Substitutions in a minibinder against human C11orf68

Target, human UPF0696 protein C11orf68: EDGFTAEHLAAEAMAADMDPWLVFDARTTPATELDAWLAKYPPSQVTRYGDPGSPNSEPVGWIAVYGQGYSPNSGDVQGLQAAWEALQTSGRPITPGTLRQLAITHHVLSGKWLMHLAPGFKLDHAWAGIARAVVEGQLQVAKVSPRAKEGGRQVICVYTDDFTDRLGVLEADSAIRAAGIKCLLTYKPDVYTYLGIYRANRWHLCPTLYESRFQLGGSARGSRVLDRANNVELT

Starting binder: TEDEVRKQFEELIKRFEEAMKRVEELLKKAEEAAKNGDTETAEKYLEEAKYLALKARLIIYFLKELAEETGNEEFKRMAEEAKRIIEEAEKRLKEVEEKVKEARS

Structure prediction before any mutation:
Amino acid sequence: EDGFTAEHLAAEAMAADMDPWLVFDARTTPATELDAWLAKYPPSQVTRYGDPGSPNSEPVGWIAVYGQGYSPNSGDVQGLQAAWEALQTSGRPITPGTLRQLAITHHVLSGKWLMHLAPGFKLDHAWAGIARAVVEGQLQVAKVSPRAKEGGRQVICVYTDDFTDRLGVLEADSAIRAAGIKCLLTYKPDVYTYLGIYRANRWHLCPTLYESRFQLGGSARGSRVLDRANNVELT
Amino acid sequence: TEDEVRKQFEELIKRFEEAMKRVEELLKKAEEAAKNGDTETAEKYLEEAKYLALKARLIIYFLKELAEETGNEEFKRMAEEAKRIIEEAEKRLKEVEEKVKEARS
Repeated sequence: EDGFTAEHLAAEAMAADMDPWLVFDARTTPATELDAWLAKYPPSQVTRYGDPGSPNSEPVGWIAVYGQGYSPNSGDVQGLQAAWEALQTSGRPITPGTLRQLAITHHVLSGKWLMHLAPGFKLDHAWAGIARAVVEGQLQVAKVSPRAKEGGRQVICVYTDDFTDRLGVLEADSAIRAAGIKCLLTYKPDVYTYLGIYRANRWHLCPTLYESRFQLGGSARGSRVLDRANNVELT
Repeated sequence: TEDEVRKQFEELIKRFEEAMKRVEELLKKAEEAAKNGDTETAEKYLEEAKYLALKARLIIYFLKELAEETGNEEFKRMAEEAKRIIEEAEKRLKEVEEKVKEARS
């Protein structure tokens, strides 16, 4: 994400959204088929554009797993964007509280824990653990980027349905840690994504709401979670 | 540089055009599904169309930022044309949504 303009990130996100996705949908696929699917499509080997020798011959935008309870609900994003445009011309200050209130007003409450891992066994193992947690019901929806030609880090996104529900966000963090994941996690509400607000933005907003750091022998949760907006440890 | 900005602008225009083409295809499919009484399928196409339209509107924001940053009048006209296109598509999206709701009853 560092070193890329918001414009480039938006174009890449659009391309990935419009290309085919590889999806395991627990609502229509028996859980017993998950391990075979994971073995067929490890994210370190699924290539963005279908390179020779990869398991996919066509472009893949995302690899995703939907849990039994997955129900898409993006909220009133159209109204959110309209209100955002009006706010920018109003002269009123734009703060993290402004974004939170917009999200609540328009019911755009989803968010995601993010982790970045290099291609290889560590990434594939982490994804398999997350995918199993989704199918077993501890998590609801996750996706992972395919391997880029350049071979940079890939991202796993683990969604939650309400970033204002702090306990729910922390429960998802715990489920991720229970899957054996020890890397740094960052949490970003989807409202920032829908409004095109990335790390480099002219309002100096921080799209990362929480950070989670693995803590060996720590709390019952196994992690320390920091609220980035208020610089307060939640755990 | 000017070349980097033009490349970014062209990339965004390309993605906008692709998204709008896909939105139109999805809206046609939603209307056809609703006409056939398959409102579940119509709603799925409609939801996908809504998502892409929201992404396309985000692209217009970035087109306008690039046009403003450079002062390029051609970029400004193209960004305003894209805005007109998305506004028309959003109107059509609402019309199709109403048709799908009517088919449900």

All structures and binding changes are computational predictions, not measurements.

(1) With Q8L/F62I, the binder is predicted to bind more tightly than the starting design. In binder helix 1, Q8 only grazes target T5, whereas L8 lies against target E7 and H8, plausibly burying more nonpolar surface. In helix 2, I62 keeps the phenylalanine's contacts with target E7 and A10 but gives up A6 and G196. The binder shifts position, and neither substitution can be credited separately. This variant becomes the running best.

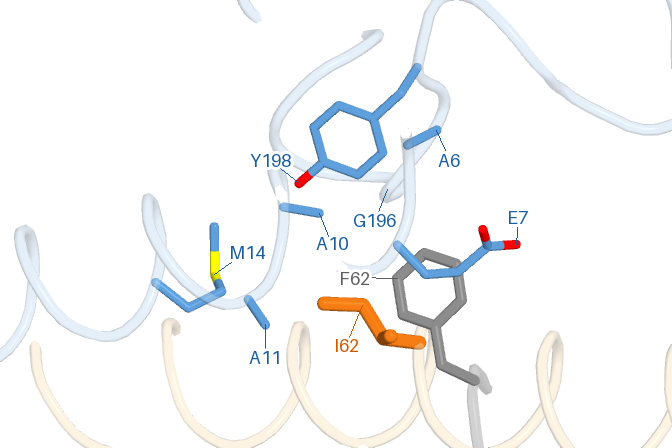
F62I near target E7, A10 and G196, with the old side chain gray, the new one orange and target residues blue. Only one of the repeated predictions is pictured each time, with dashes for its possible hydrogen bonds; only those that persist from model to model count as bonds in the text.

(2) For L54W/E65R, the prediction is much worse binding. Binder L54 rests against target V77 and Y194, and binder E65 forms a salt bridge with target R202. The variant cannot be placed reliably, so crowding by tryptophan and repulsion between arginines remain conjectures. Both substitutions are discarded.

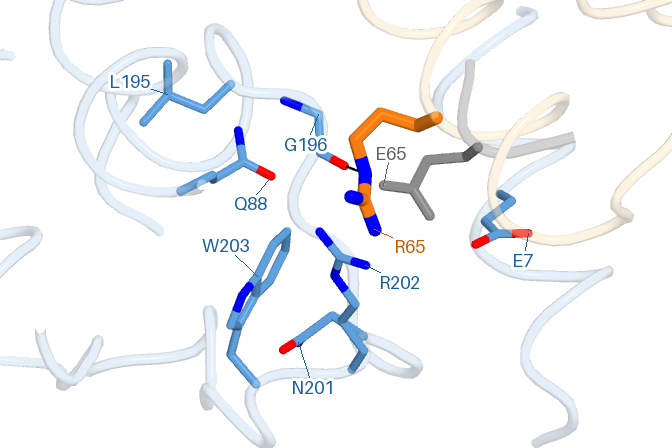
E65R near target N201, R202 and W203.

(3) The modelled interaction of the E18R variant loses considerable strength against the running best. In binder helix 1, E18 has no persistent partner, whereas R18 forms a salt bridge with target D19. However, the binder moves, separating its L8, A19 and L54 from target E7, M18 and Y194, respectively. These losses may outweigh the new contacts. The variant is dropped.

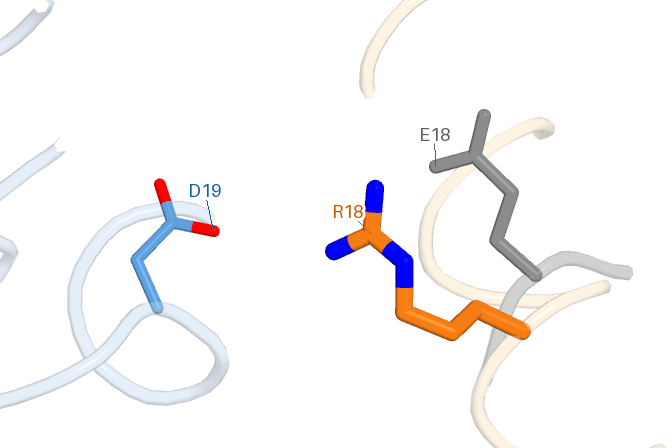
E18R beside target D19.

(4) Carrying E11Y/R15L/E18R, the binder is expected to attach about as firmly as the running best. Binder Y11 gains contact with target A11. Binder L15 covers target A11, A15 and M18, shedding the arginine's salt bridge to target D19 and its proximity to like-charged target R48. Binder R18 takes over that bridge. The other two substitutions together appear to offset the cost of E18R, but the running best is unchanged.

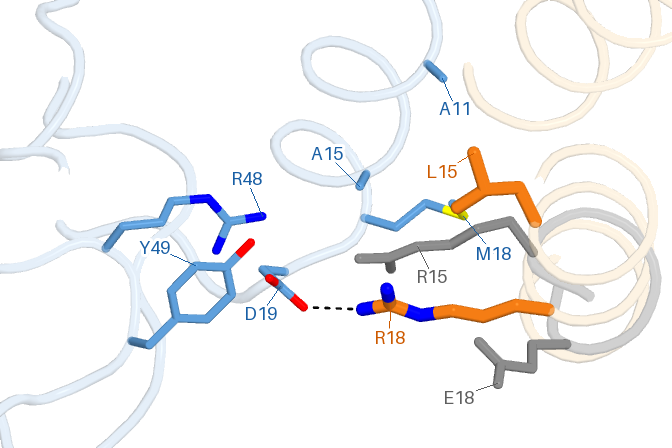
R15L and E18R near target A15, M18, D19 and R48.

(5) With E18R/I59V, the binder is predicted to bind more tightly. Binder R18 now only brushes target D19, while V59 in helix 2 touches target M14 and M18, as isoleucine does. Comparison with variant 3 points to I59V as the difference, although its own contacts do not explain the gain. Both substitutions are carried forward.

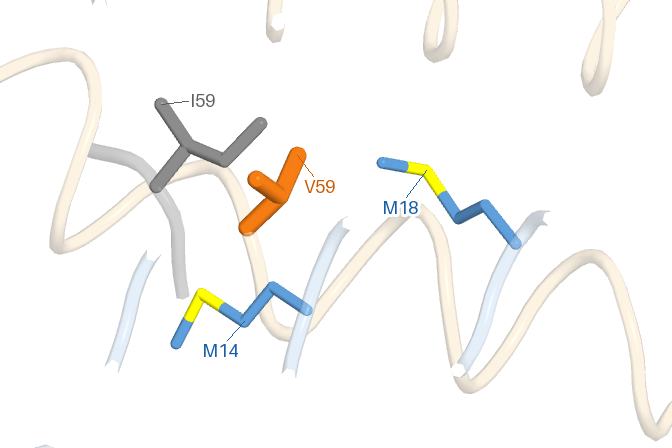
I59V beside target M14 and M18.

(6) For L12W/I62H/E87H/E90W, the prediction is much worse binding. Beforehand, binder L12 sits against target A11 and A15, and binder I62 against target E7 and M14; the two helix 3 glutamates make little or no contact. No dependable arrangement emerges for the variant. Bulky or polar rings may disrupt the aliphatic packing, but the cause is unresolved. None is kept.

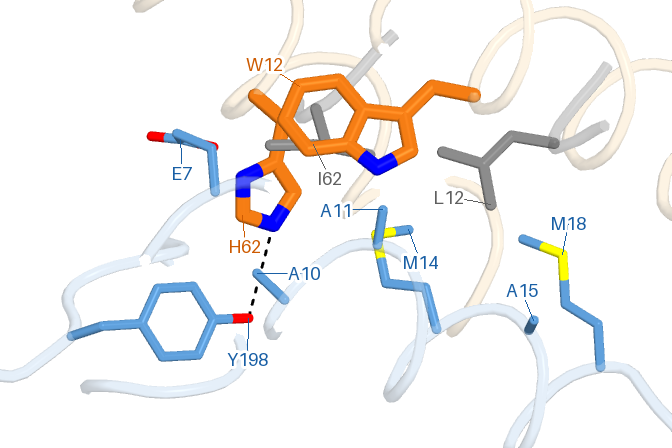
I62H and L12W near target E7, A11, M14 and A15.

(7) The modelled interaction of the E11K/R15L/A19M/V59I variant gains strength over the running best. Binder K11, replacing an unengaged glutamate, forms a hydrogen bond with target H8 and a salt bridge with target E12. Binder L15 lies on target A11, M14 and A15, a nonpolar patch that plausibly suits leucine better than arginine. As the binder repositions, its M19 adds contact with target M14, and its I59 loses target M18. All four are retained, with their individual contributions unknown.

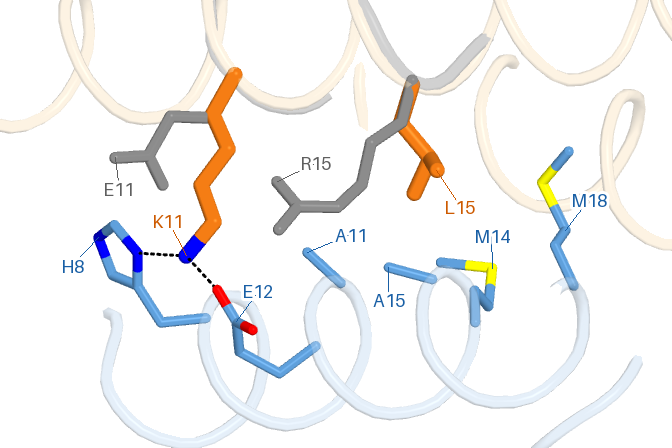
R15L and E11K near target H8, E12, M14 and A15, with the old binder superimposed on the new pose.

(8) Carrying K11H/L54V/I59F/L66I, the binder is expected to attach less firmly. Binder H11 loses the lysine's bonds to target H8 and E12, and binder V54 trades target Q78 for Y194. Binder positions 59 and 66 keep their respective partners, target M14 and F4. The shorter, mostly neutral histidine is a plausible cause, though it is not tested alone. The variant is set aside.

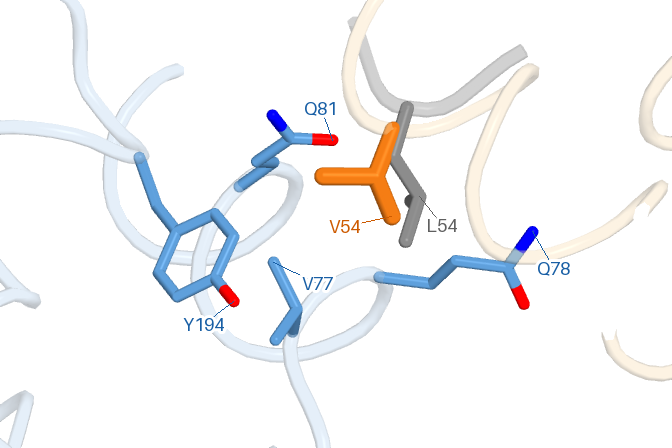
L54V near target V77, Q78, Q81 and Y194.

(9) For L15M/M19A/E65L, the prediction is much worse binding. Binder M15 exchanges target A11 for M18, and binder A19 no longer reaches target M14. Binder L65 touches target E7 but cannot maintain the salt bridge to target R202. Variant 2 also removes E65, which suggests that this bridge matters, although both variants include other changes. The running best stands.

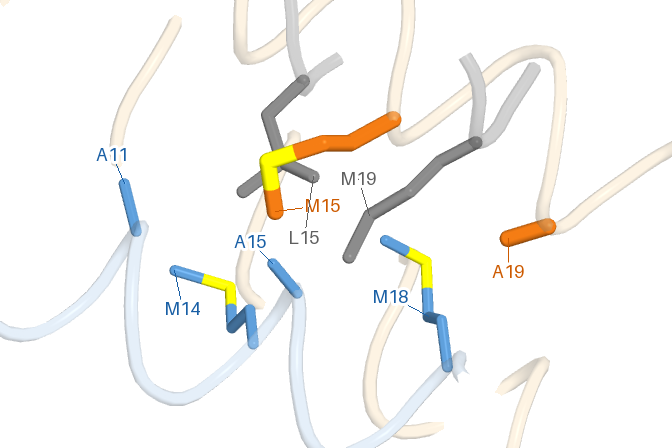
L15M and M19A near target A11, M14, A15 and M18.

(10) With L8I/M19A/L54I/L58I, the binder is predicted to bind more tightly. Binder I54 and I58, a turn apart in helix 2, preserve the leucines' contacts and both add target Y194, so their branching may fit that ring better. Binder I8 keeps the same partners, while A19 loses target M14. All four are carried forward. The presence of M19A here makes it less likely to explain variant 9 alone.

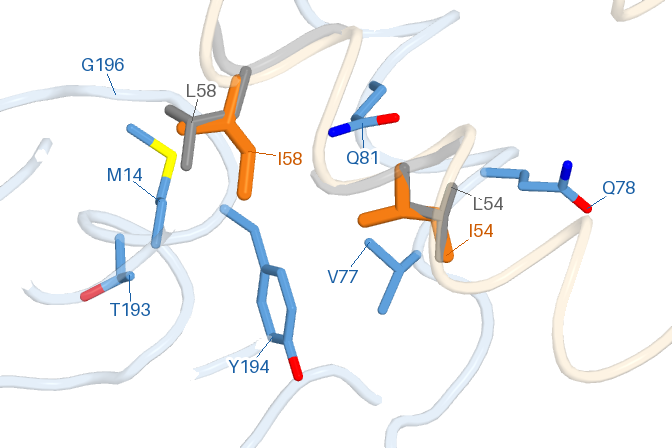
L58I and L54I near target M14, V77, Q78 and Y194.

(11) The modelled interaction of the I54F/I58V variant loses strength against the running best. Binder F54 packs against target Q81 in place of Q78, and binder V58 still meets target M14 and Y194. Elsewhere, binder R18 loses its packing against target M18. These modest changes offer no clear explanation, though a poorer shape match is possible. Both isoleucines stay.

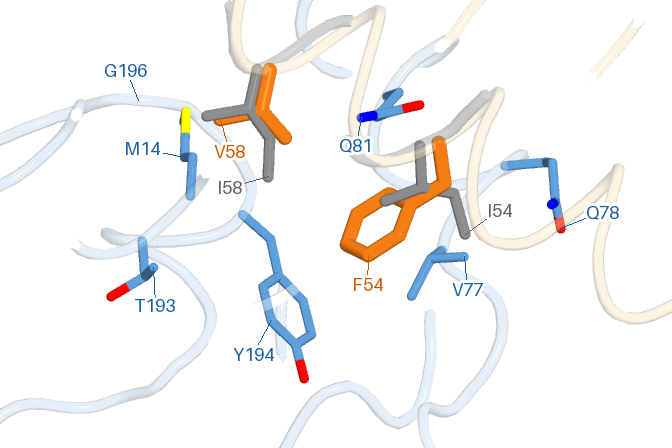
I54F and I58V near target M14, V77, Q81 and Y194.

(12) Carrying I58R, the binder is expected to attach less firmly. Binder R58 forms a salt bridge with target D17 and touches G196, but abandons target M14 and Y194. The bridge from binder K11 to target E12 also disappears. The new charge pair apparently cannot repay these losses, and I58 is kept.

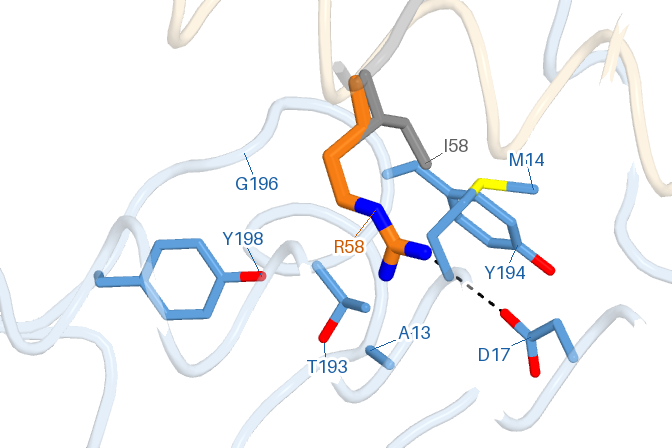
I58R near target M14, D17, Y194 and G196.

(13) With I8L, the binder is predicted to bind about as tightly as the running best. Either side chain contacts target F4, E7 and H8, suggesting that this site tolerates both branching patterns. The running best keeps I8.

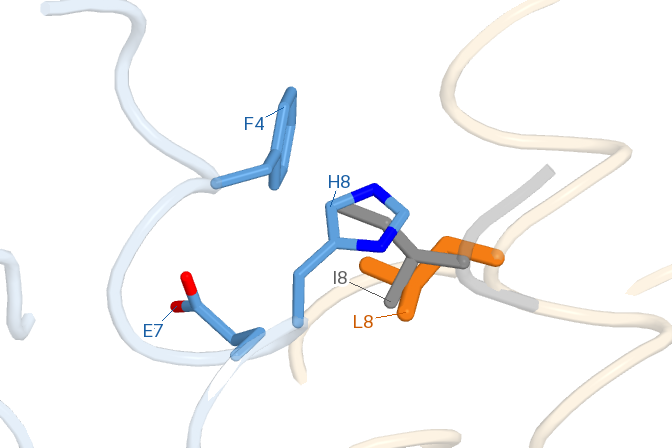
I8L beside target F4, E7 and H8.

(14) For I8L/E69A, the prediction is slightly better binding. In binder helix 2, E69 lies near like-charged target E7; alanine removes that charge and touches target F4. Binder L8 retains target E7 and H8 but leaves F4. Because I8L alone changes little, the small gain probably comes from E69A, perhaps by relieving repulsion. Both are kept.

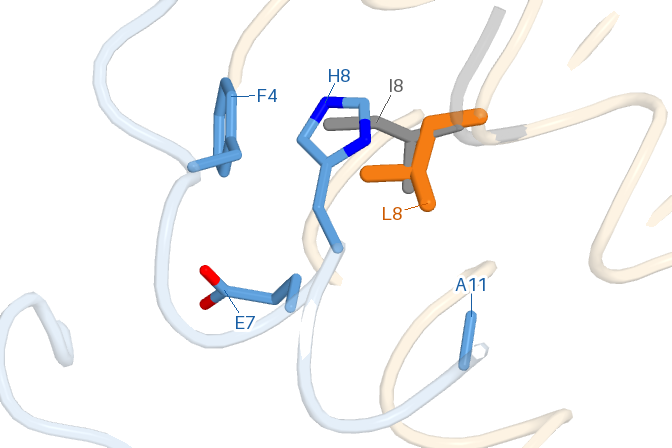
I8L near target F4, E7, H8 and A11.

Variant 14 is the best design overall, with a confidently modelled interface and much better predicted binding than the start. Its net substitutions are Q8L/E11K/R15L/E18R/L54I/L58I/F62I/E69A.

Final binder: TEDEVRKLFEKLIKLFERAMKRVEELLKKAEEAAKNGDTETAEKYLEEAKYLAIKARIIIYILKELAEATGNEEFKRMAEEAKRIIEEAEKRLKEVEEKVKEARS

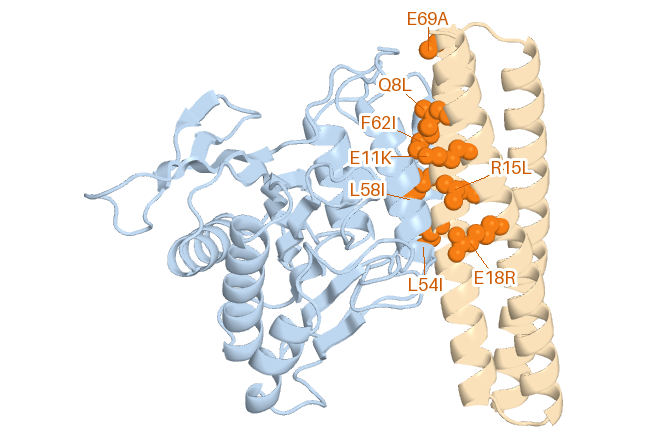
The final complex, with the target pale blue, the binder pale orange and side chains that differ from the start as orange spheres.

The predictions favor a mainly aliphatic binder face over target A11, M14, A15 and M18, supplied by binder L12, L15, A19, L52 and I59. They also favor isoleucines at binder positions 54 and 58 against target Y194, I62 against target E7 and Y198, and leucine or isoleucine at position 8. Most of these preferences rest on combined substitutions.

Around this core, the favored design pairs binder K11, K55, R57 and E65 with target E12, D17, E85 and R202, respectively. Binder Y61, which is never varied, adds packing and hydrogen bonds around target Q81 and E85. Binder R18 pairs with target D19, but its value depends on the accompanying substitutions.

The predictions argue against arginine at binder position 58 and, less directly, against losing K11 or E65, placing large aromatics at position 54, or leaving an acid at position 69 near target E7. A new salt bridge is not favored here when it comes at the expense of established packing.